# A nanobody against the helical face of a bacterial response regulator

The nanobody covers a surface of a bacterial response regulator made of parts of two helices, with neighbouring loops and strands. Exposed aliphatic side chains lie there among lysines, acidic residues and small polar groups.

Target sequence: MSKILIIEDERDIEELLRFFLEDSGYEVAVARDGLEGITAFQKDRYDLILLDIMLPKIDGFAVCELIRKESNIPVIMTGKKERMKSGCWPAI

Starting nanobody: EVQLQASGGGLVQAGGSLRLSCAASRSISSTSVMGWYRQAPGKQRELVASILSTGTLLYPDSVKGRFAISRDNAENTVYLQMNSLKPEDTAVYYCNTILDIGDEFWGQGTQVTVSS

The two are predicted to dock like this:
């Protein structure tokens, strides 16, 4: 079963994403800020990360940079105004 | 369950230094993220330093070059060395740790006051 990490501080957006992904058969974990997201990433393995740009503590670009130091897992970055235009693309 | 105790605050003149300590009640997981935050009256609590499990250090621009976070796993303690203090650094300083999703613990604050 594929496992997806959502790093998103807005409850409404998080609940919508989780609902669709779980309904589609994915296992989902949700972190509510960038540091919680990094902690989750370091404690478990994920197949995809959905990452909001605008996060408390550290922003999504900083989180993506930190993830890329250790992993090539696909990361899709989202924003409040442009969440469907995201792209923290995997390094090949 | 982790309890954190922050100490080392006080009154200091601008340009001075302080070292804050945050002692954990037990050993902290190697995958934990530890950090220091501050909150001035009427303002939101903000991150001032974080140390990741990999040893990566994070600082906002407002304190970069002046503050240094470190941890001592043998003593279950994280430190914040604050140099070149400014009156705008006046705040209550809090330490925290994030052990996992939904598993964040905060220490009690320690007051730092920087006089001009």
């Amino acid at each position: 079963m594929s496992k997806i990490l959502i790093i998103e501080d807005e409850r409404d957006i998080e609940e919508l994403l989780r609902f669709f992904l779980e309904d589609s058969g994915y296992e989902v974990a949700v972190a509510r800020d960038g540091l919680e997201g990094i902690t989750a990433f370091q404690k478990d393995r994920y197949d995809l990360i959905l990452l909001d740009i605008m996060l408390p503590k550290i922003d999504g670009f900083a989180v993506c940079e930190l993830i890329r130091k250790e992993s090539n897992i696909p990361v899709i970055m989202t924003g409040k105004k442009e969440r469907m235009k995201s792209g923290c693309w995997p390094a090949i | 369950e982790v309890q954190l105790q922050a100490s080392g605050g006080g009154l200091v003149q601008a340009g001075g230094s302080l070292r804050l300590s945050c002692a954990a009640s037990r050993s902290i997981s190697s995958t934990s993220v530890m950090g220091w935050y501050r909150q001035a009256p009427g303002k939101q609590r903000e991150l001032v330093a974080s140390i990741l499990s990999t040893g990566t250090l994070l600082y906002p621009d407002s304190v970069k070059g002046r503050f240094a976070i470190s941890r001592d796993n043998a003593e279950n303690t994280v430190y914040l060395q604050m140099n070149s203090l400014k009156p705008e650094d006046t705040a209550v300083y809090y330490c925290n740790t994030i052990l996992d999703i939904g598993d964040e613990f905060w220490g009690q604050g320690t007051q730092v006051t920087v006089s001009s």

All structures and binding outcomes described here come from computation, and none from experiment. Numbering runs sequentially along each chain and follows no antibody scheme. Each mutant is built from, and compared with, the best design so far, called the reference.

At the start, the binder's V33, L47 and I98 gather around target L35. Binder I101 lies against the target's V30, E36 and A40, while CDR2 reaches target Q42, I58 and L66.

## The rim at target Q42 and K43

The CDR3 swap D100S scores below the starting design. Aspartate rests against target K43, whereas with serine the model cannot place the binder reliably. Losing a negative charge beside the lysine may be the cause.

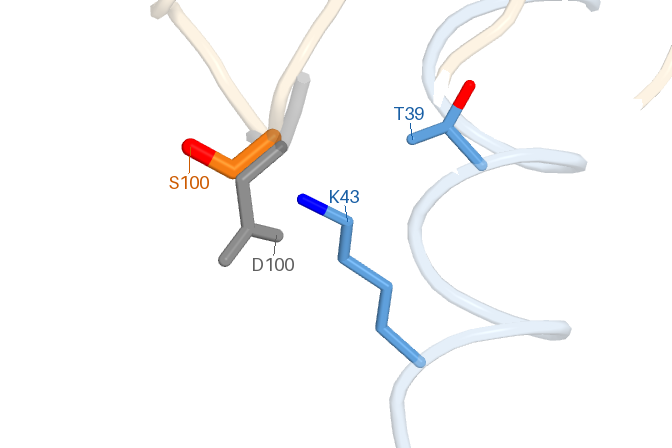
D100S beside target T39 and K43, with the old side chain in gray, the new one in orange and target residues in blue. Here and below, any dashes link polar atoms that lie close in one sampled model; the text follows the consensus of the predictions, so the two can differ.

In CDR2, T54I is predicted to diminish binding. Threonine only grazes target Q42 and E70, and the isoleucine mutant has no dependable binding mode. A larger, wholly nonpolar group probably suits these polar neighbours poorly.

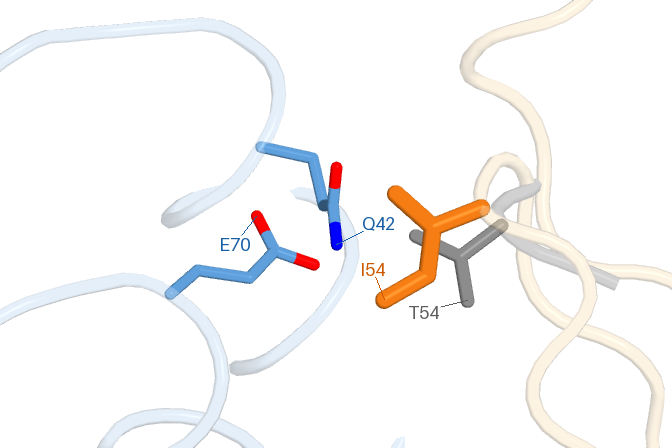
T54I with target Q42 and E70.

The CDR1 mutant T31Q is predicted to bind more weakly. Threonine hydrogen-bonds to target K43, but glutamine leaves the docking uncertain. Its polar group sits farther from the backbone, so it may be unable to reproduce that geometry.

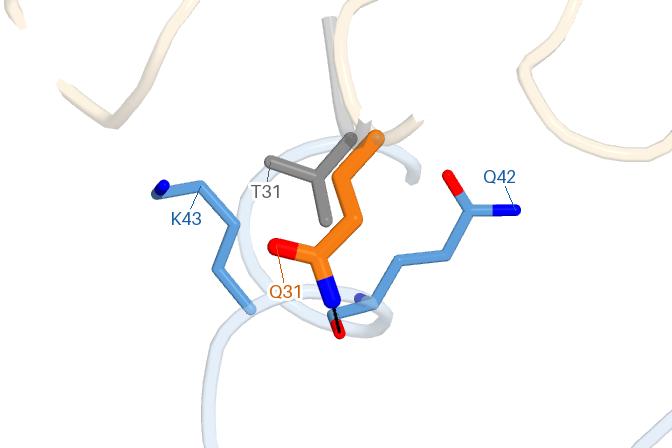
T31Q near target Q42 and K43.

## The charges of target K57 and K43

N96D, in CDR3, scores above the starting design and becomes the reference. Asparagine makes only slight contact with target K57, while aspartate forms a salt bridge with it. The swap keeps nearly the same shape and adds a complementary charge, which likely explains the gain. The backbone of binder L99 also picks up a hydrogen bond to target K43.

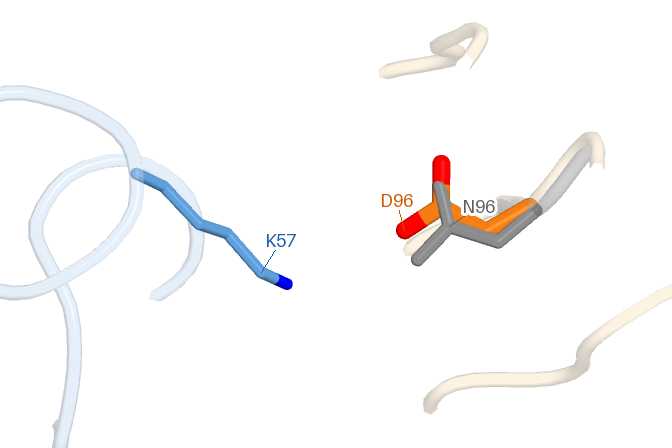
N96D facing target K57.

With T31D, the design scores below the reference. The threonine's hydrogen bond to target K43 becomes a salt bridge, so the contacts alone do not explain the loss. An exposed ion pair may fail to repay the cost of stripping water from its charges.

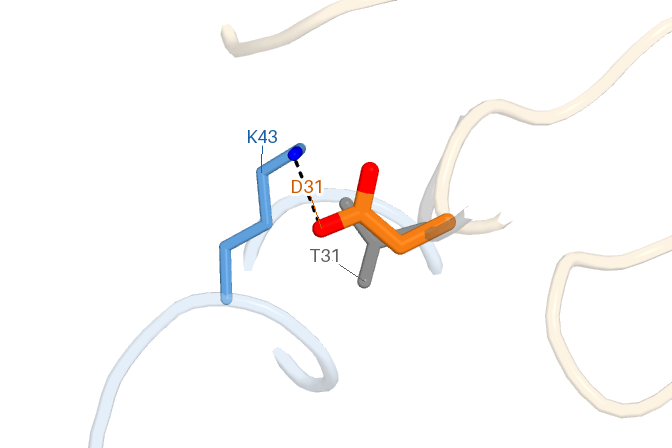
T31D next to target K43.

E104Q, in CDR3, is predicted to diminish binding sharply. Glutamate forms a salt bridge with target K57, although it also lies close to the like charge of target D33. With neutral glutamine, no trustworthy complex emerges. The attraction to the lysine apparently outweighs the repulsion.

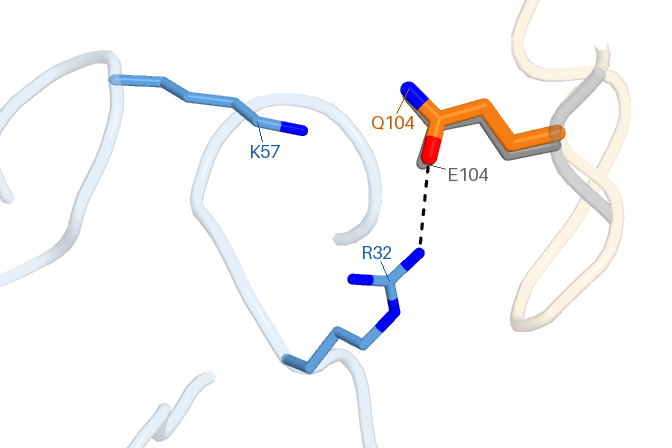
E104Q with target R32 and K57.

## Around target L35, I38 and L66

The double mutant L52V/L99V is predicted to bind more tightly, and both swaps are carried forward. In CDR2, leucine at position 52 touches target I38 and L66, while valine keeps only I38. In CDR3, position 99 loses its backbone hydrogen bond to target K43 and merely brushes T39 and K43.

Binder T31 also loses its bond to target K43, and binder L58 its contact with target L66. These losses do not account for the gain, and this comparison cannot divide the credit between the swaps.

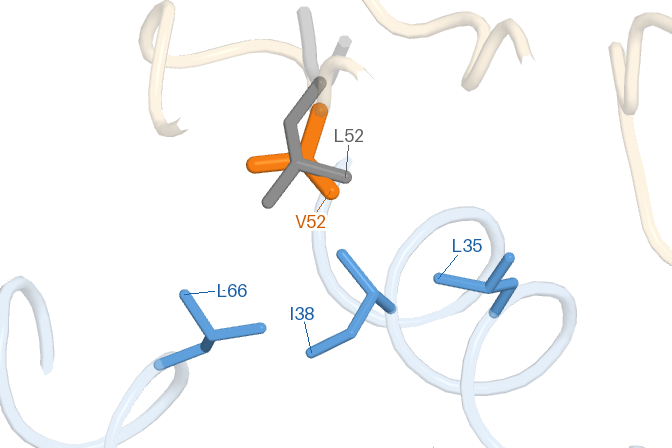
L52V among target L35, I38 and L66.

D96E/V99S scores far below the reference. Before the swaps, binder D96 pairs with target K57 and V99 lightly touches target T39 and K43; afterwards the binder's placement is unresolved. The longer acid may misalign the salt bridge, or serine may loosen the loop, but neither effect is isolated.

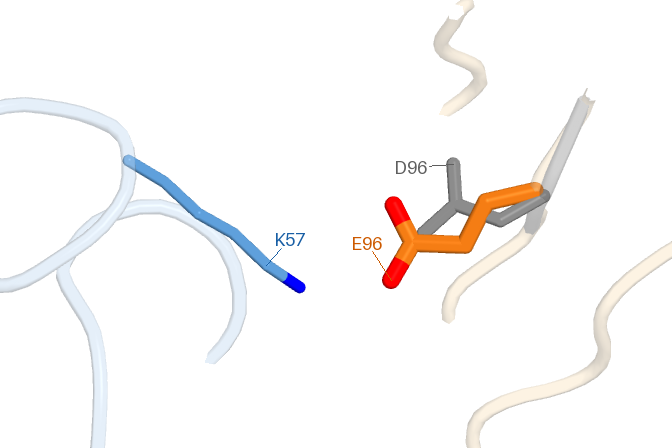
D96E near target K57, with the mutant laid onto the earlier design's pose.

The CDR2 swap T56R is predicted to make binding much weaker. Threonine sits against target L66, and arginine yields no convincing pose. A long, positive side chain is plausibly a poor partner for a leucine with target K69 nearby.

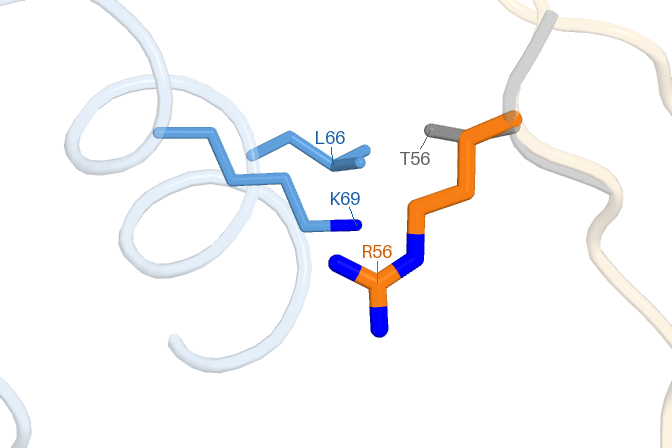
T56R near target L66 and K69, with the mutant laid onto the earlier design's pose.

Another CDR2 mutant, S50I/T56M, falls far below the reference in score. Binder S50 just reaches target L35 and T56 contacts target L66, but the mutant cannot be docked with confidence. Both swaps add nonpolar bulk, and either could crowd the interface.

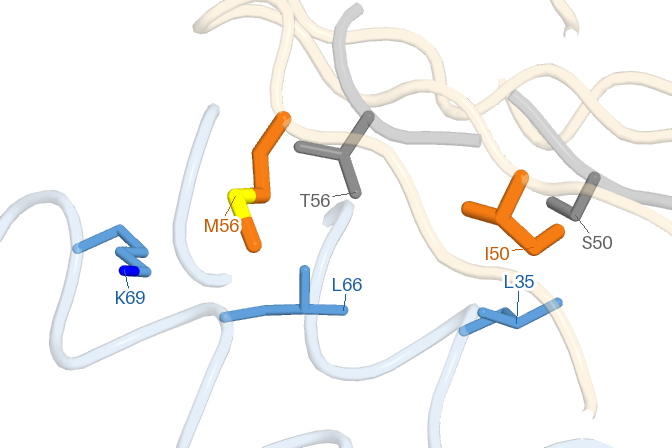
S50I/T56M with target L35, L66 and K69.

For V33S, in CDR1, the prediction is much weaker binding. Valine lies against target L35 and T39, whereas serine leaves the complex poorly defined. Serine lacks the branched shape that probably fills the space beside the leucine.

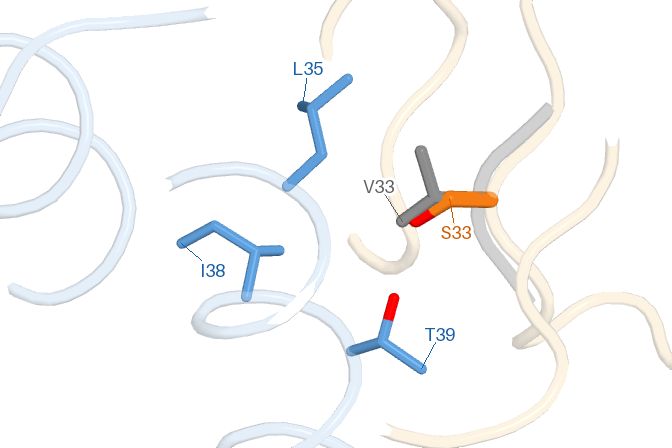
V33S near target L35, I38 and T39, with the mutant laid onto the earlier design's pose.

The reversion V52L scores below the reference. Leucine adds target L66 to the contact that valine makes with I38, and both binder T31 and the backbone of V99 gain hydrogen bonds to target K43. With position 99 unchanged, valine is thus the favoured residue at 52, for reasons the contacts do not reveal.

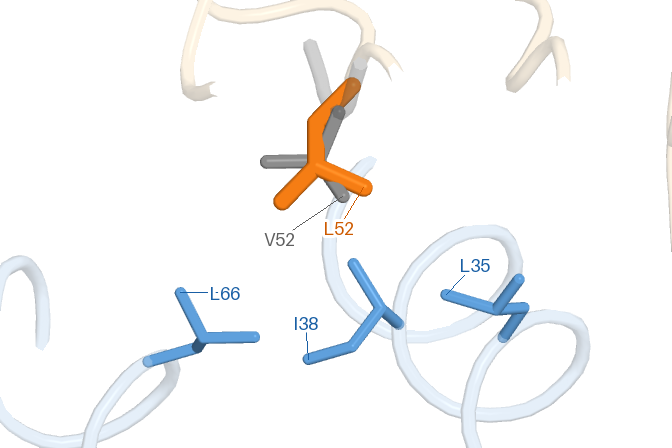
V52L among target L35, I38 and L66.

The CDR3 mutant I98L is predicted to bind far more weakly. Isoleucine spans target L35, E36 and T39, while leucine misses T39. Binder Y37 also loses a hydrogen bond to target K57, D96 its salt bridge to that lysine, and L47 its contact with target L35. The two side chains differ only in branching, which suggests that the shape at position 98 seats much of the interface.

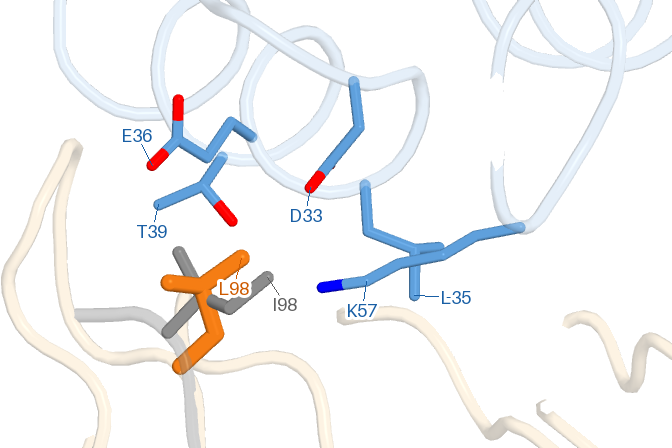
I98L with target D33, L35, E36, T39 and K57.

## Along the helix from target E36 to Q42

S53D/G102Y, spanning CDR2 and CDR3, scores far below the reference. Binder S53 touches and hydrogen-bonds to target Q42, and the backbone of G102 bonds to target E36. The mutant has no reliable pose. Aspartate could be repelled by target E70, or tyrosine could distort the glycine's loop; the pair does not show which.

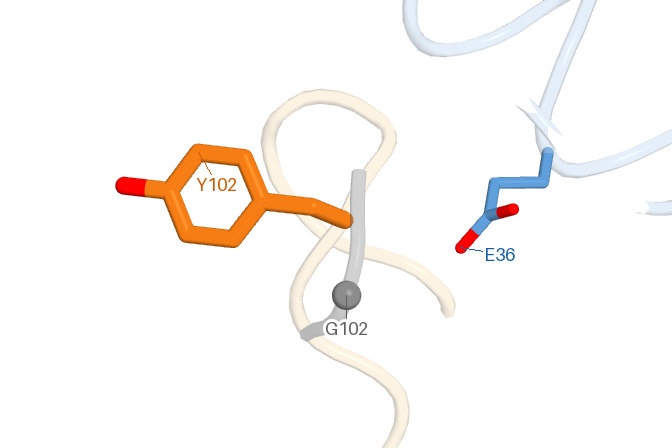
G102Y near target E36, with the mutant laid onto the earlier design's pose.

The single swap S53M is predicted to boost binding and gives the new reference. Serine engages only target Q42, while methionine reaches I38, F41, Q42, L66 and E70 and bonds to Q42 through its backbone. Its flexible, nonpolar chain appears to fit between the two helices. Binder T31 gains a backbone bond to target Q42 and L58 regains target L66, though V52 leaves target I38.

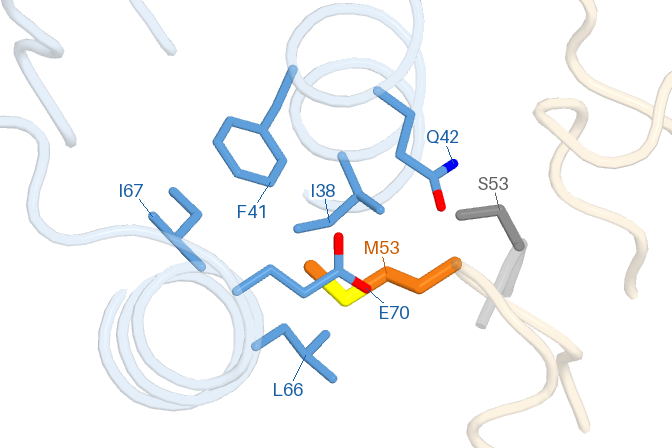
S53M with target I38, F41, Q42, L66, I67 and E70.

T31V scores below this reference. Threonine leans on target Q42 and bonds to it through the backbone, whereas valine keeps no persistent target contact. Binder V33 loses target T39, and M53 its backbone bond to Q42. Since glutamine and aspartate also fare worse here, the position seems to favour a compact side chain with a neutral hydroxyl.

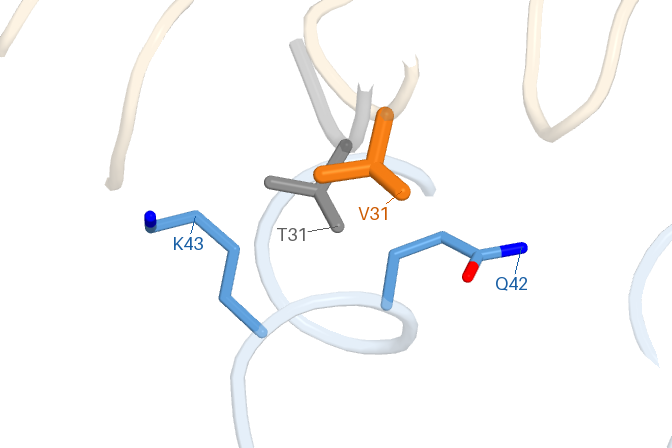
T31V beside target Q42 and K43.

Weaker binding is predicted for M53N. Methionine's broad contact with both helices shrinks to a glancing touch on target Q42. Binder V52 loses a contact with target L66, while T31 gains one with K43. Like serine, asparagine is probably too short and polar to cover this surface.

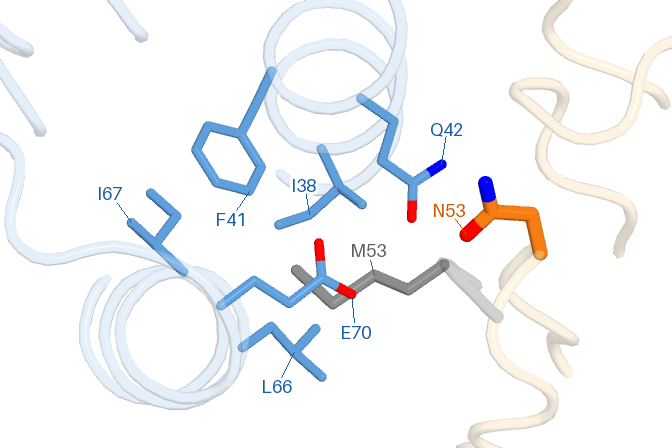
M53N with target I38, F41, Q42, L66, I67 and E70.

S50Q is predicted to diminish binding greatly. Serine sits at the very edge of target L35, and glutamine leaves the binder without a settled position. Together with the earlier double mutant containing isoleucine here, this suggests there is little room for a larger residue.

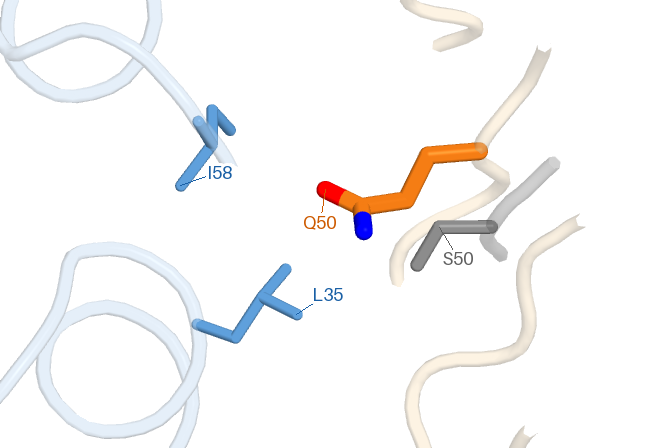
S50Q near target L35 and I58.

The V33T mutant scores above the reference and is kept. Threonine preserves valine's contact with target L35 and turns the contact with T39 into a hydrogen bond. Unlike serine, it supplies a hydroxyl while retaining the branched shape, which may explain their opposite outcomes.

Nearby, the backbone bond of binder T31 moves from target Q42 to K43, and T31 no longer rests on Q42. Binder S50 settles against target L35 and M53 reaches K43, while V52 loses target L66.

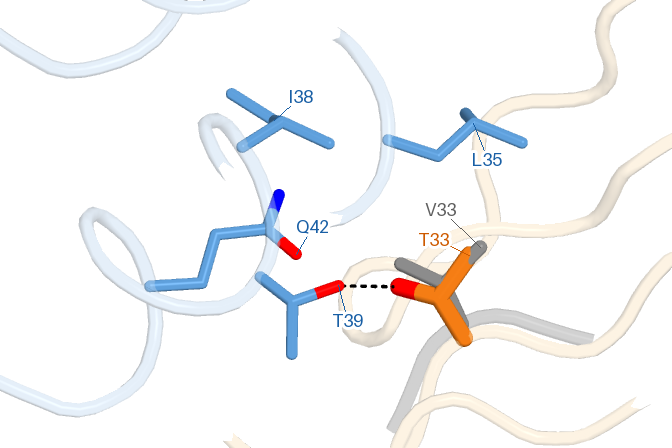
V33T with target L35, I38, T39 and Q42.

## The interface as a whole

The best design carries V33T/L52V/S53M/N96D/L99V. It scores far above the start, and its interface is predicted with confidence.

Final nanobody: EVQLQASGGGLVQAGGSLRLSCAASRSISSTSTMGWYRQAPGKQRELVASIVMTGTLLYPDSVKGRFAISRDNAENTVYLQMNSLKPEDTAVYYCDTIVDIGDEFWGQGTQVTVSS

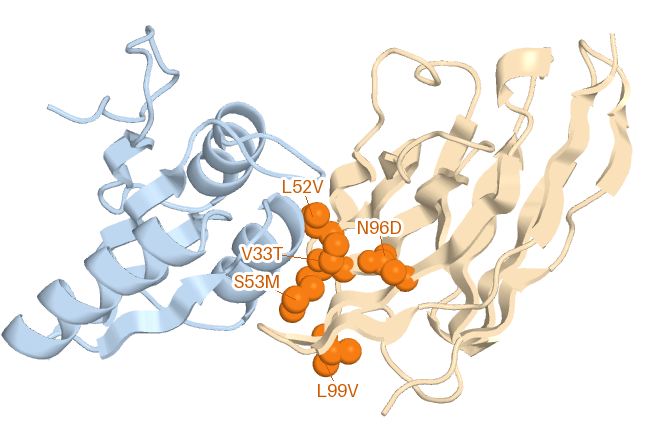
The final complex, with the target in pale blue, the binder in pale orange and side chains that differ from the start as orange spheres.

The predictions favour a closely fitted patch around target L35, made by binder I98, T33, L47 and a small S50. Position 98 prefers isoleucine to leucine, and position 33 a branched residue whose hydroxyl can reach target T39. Binder I101 and the backbone of G102 hold the region around target E36, though neither is varied alone. At target K57, the predictions favour two acids, binder D96 and E104, with Y37 adding a hydrogen bond.

Along target Q42 and K43, they favour threonine at binder positions 31 and 54, valine at 52 and aspartate at 100. Position 53 does best with the long, nonpolar methionine, although in the final model its contacts centre on Q42 and K43. Binder T56 and L58 cover target L66.

The changes to avoid, by these predictions, are extra bulk at binder position 50, arginine at 56, serine at 33, and loss of the charge at 100 or 104. An added contact, even a salt bridge, does not by itself ensure tighter predicted binding.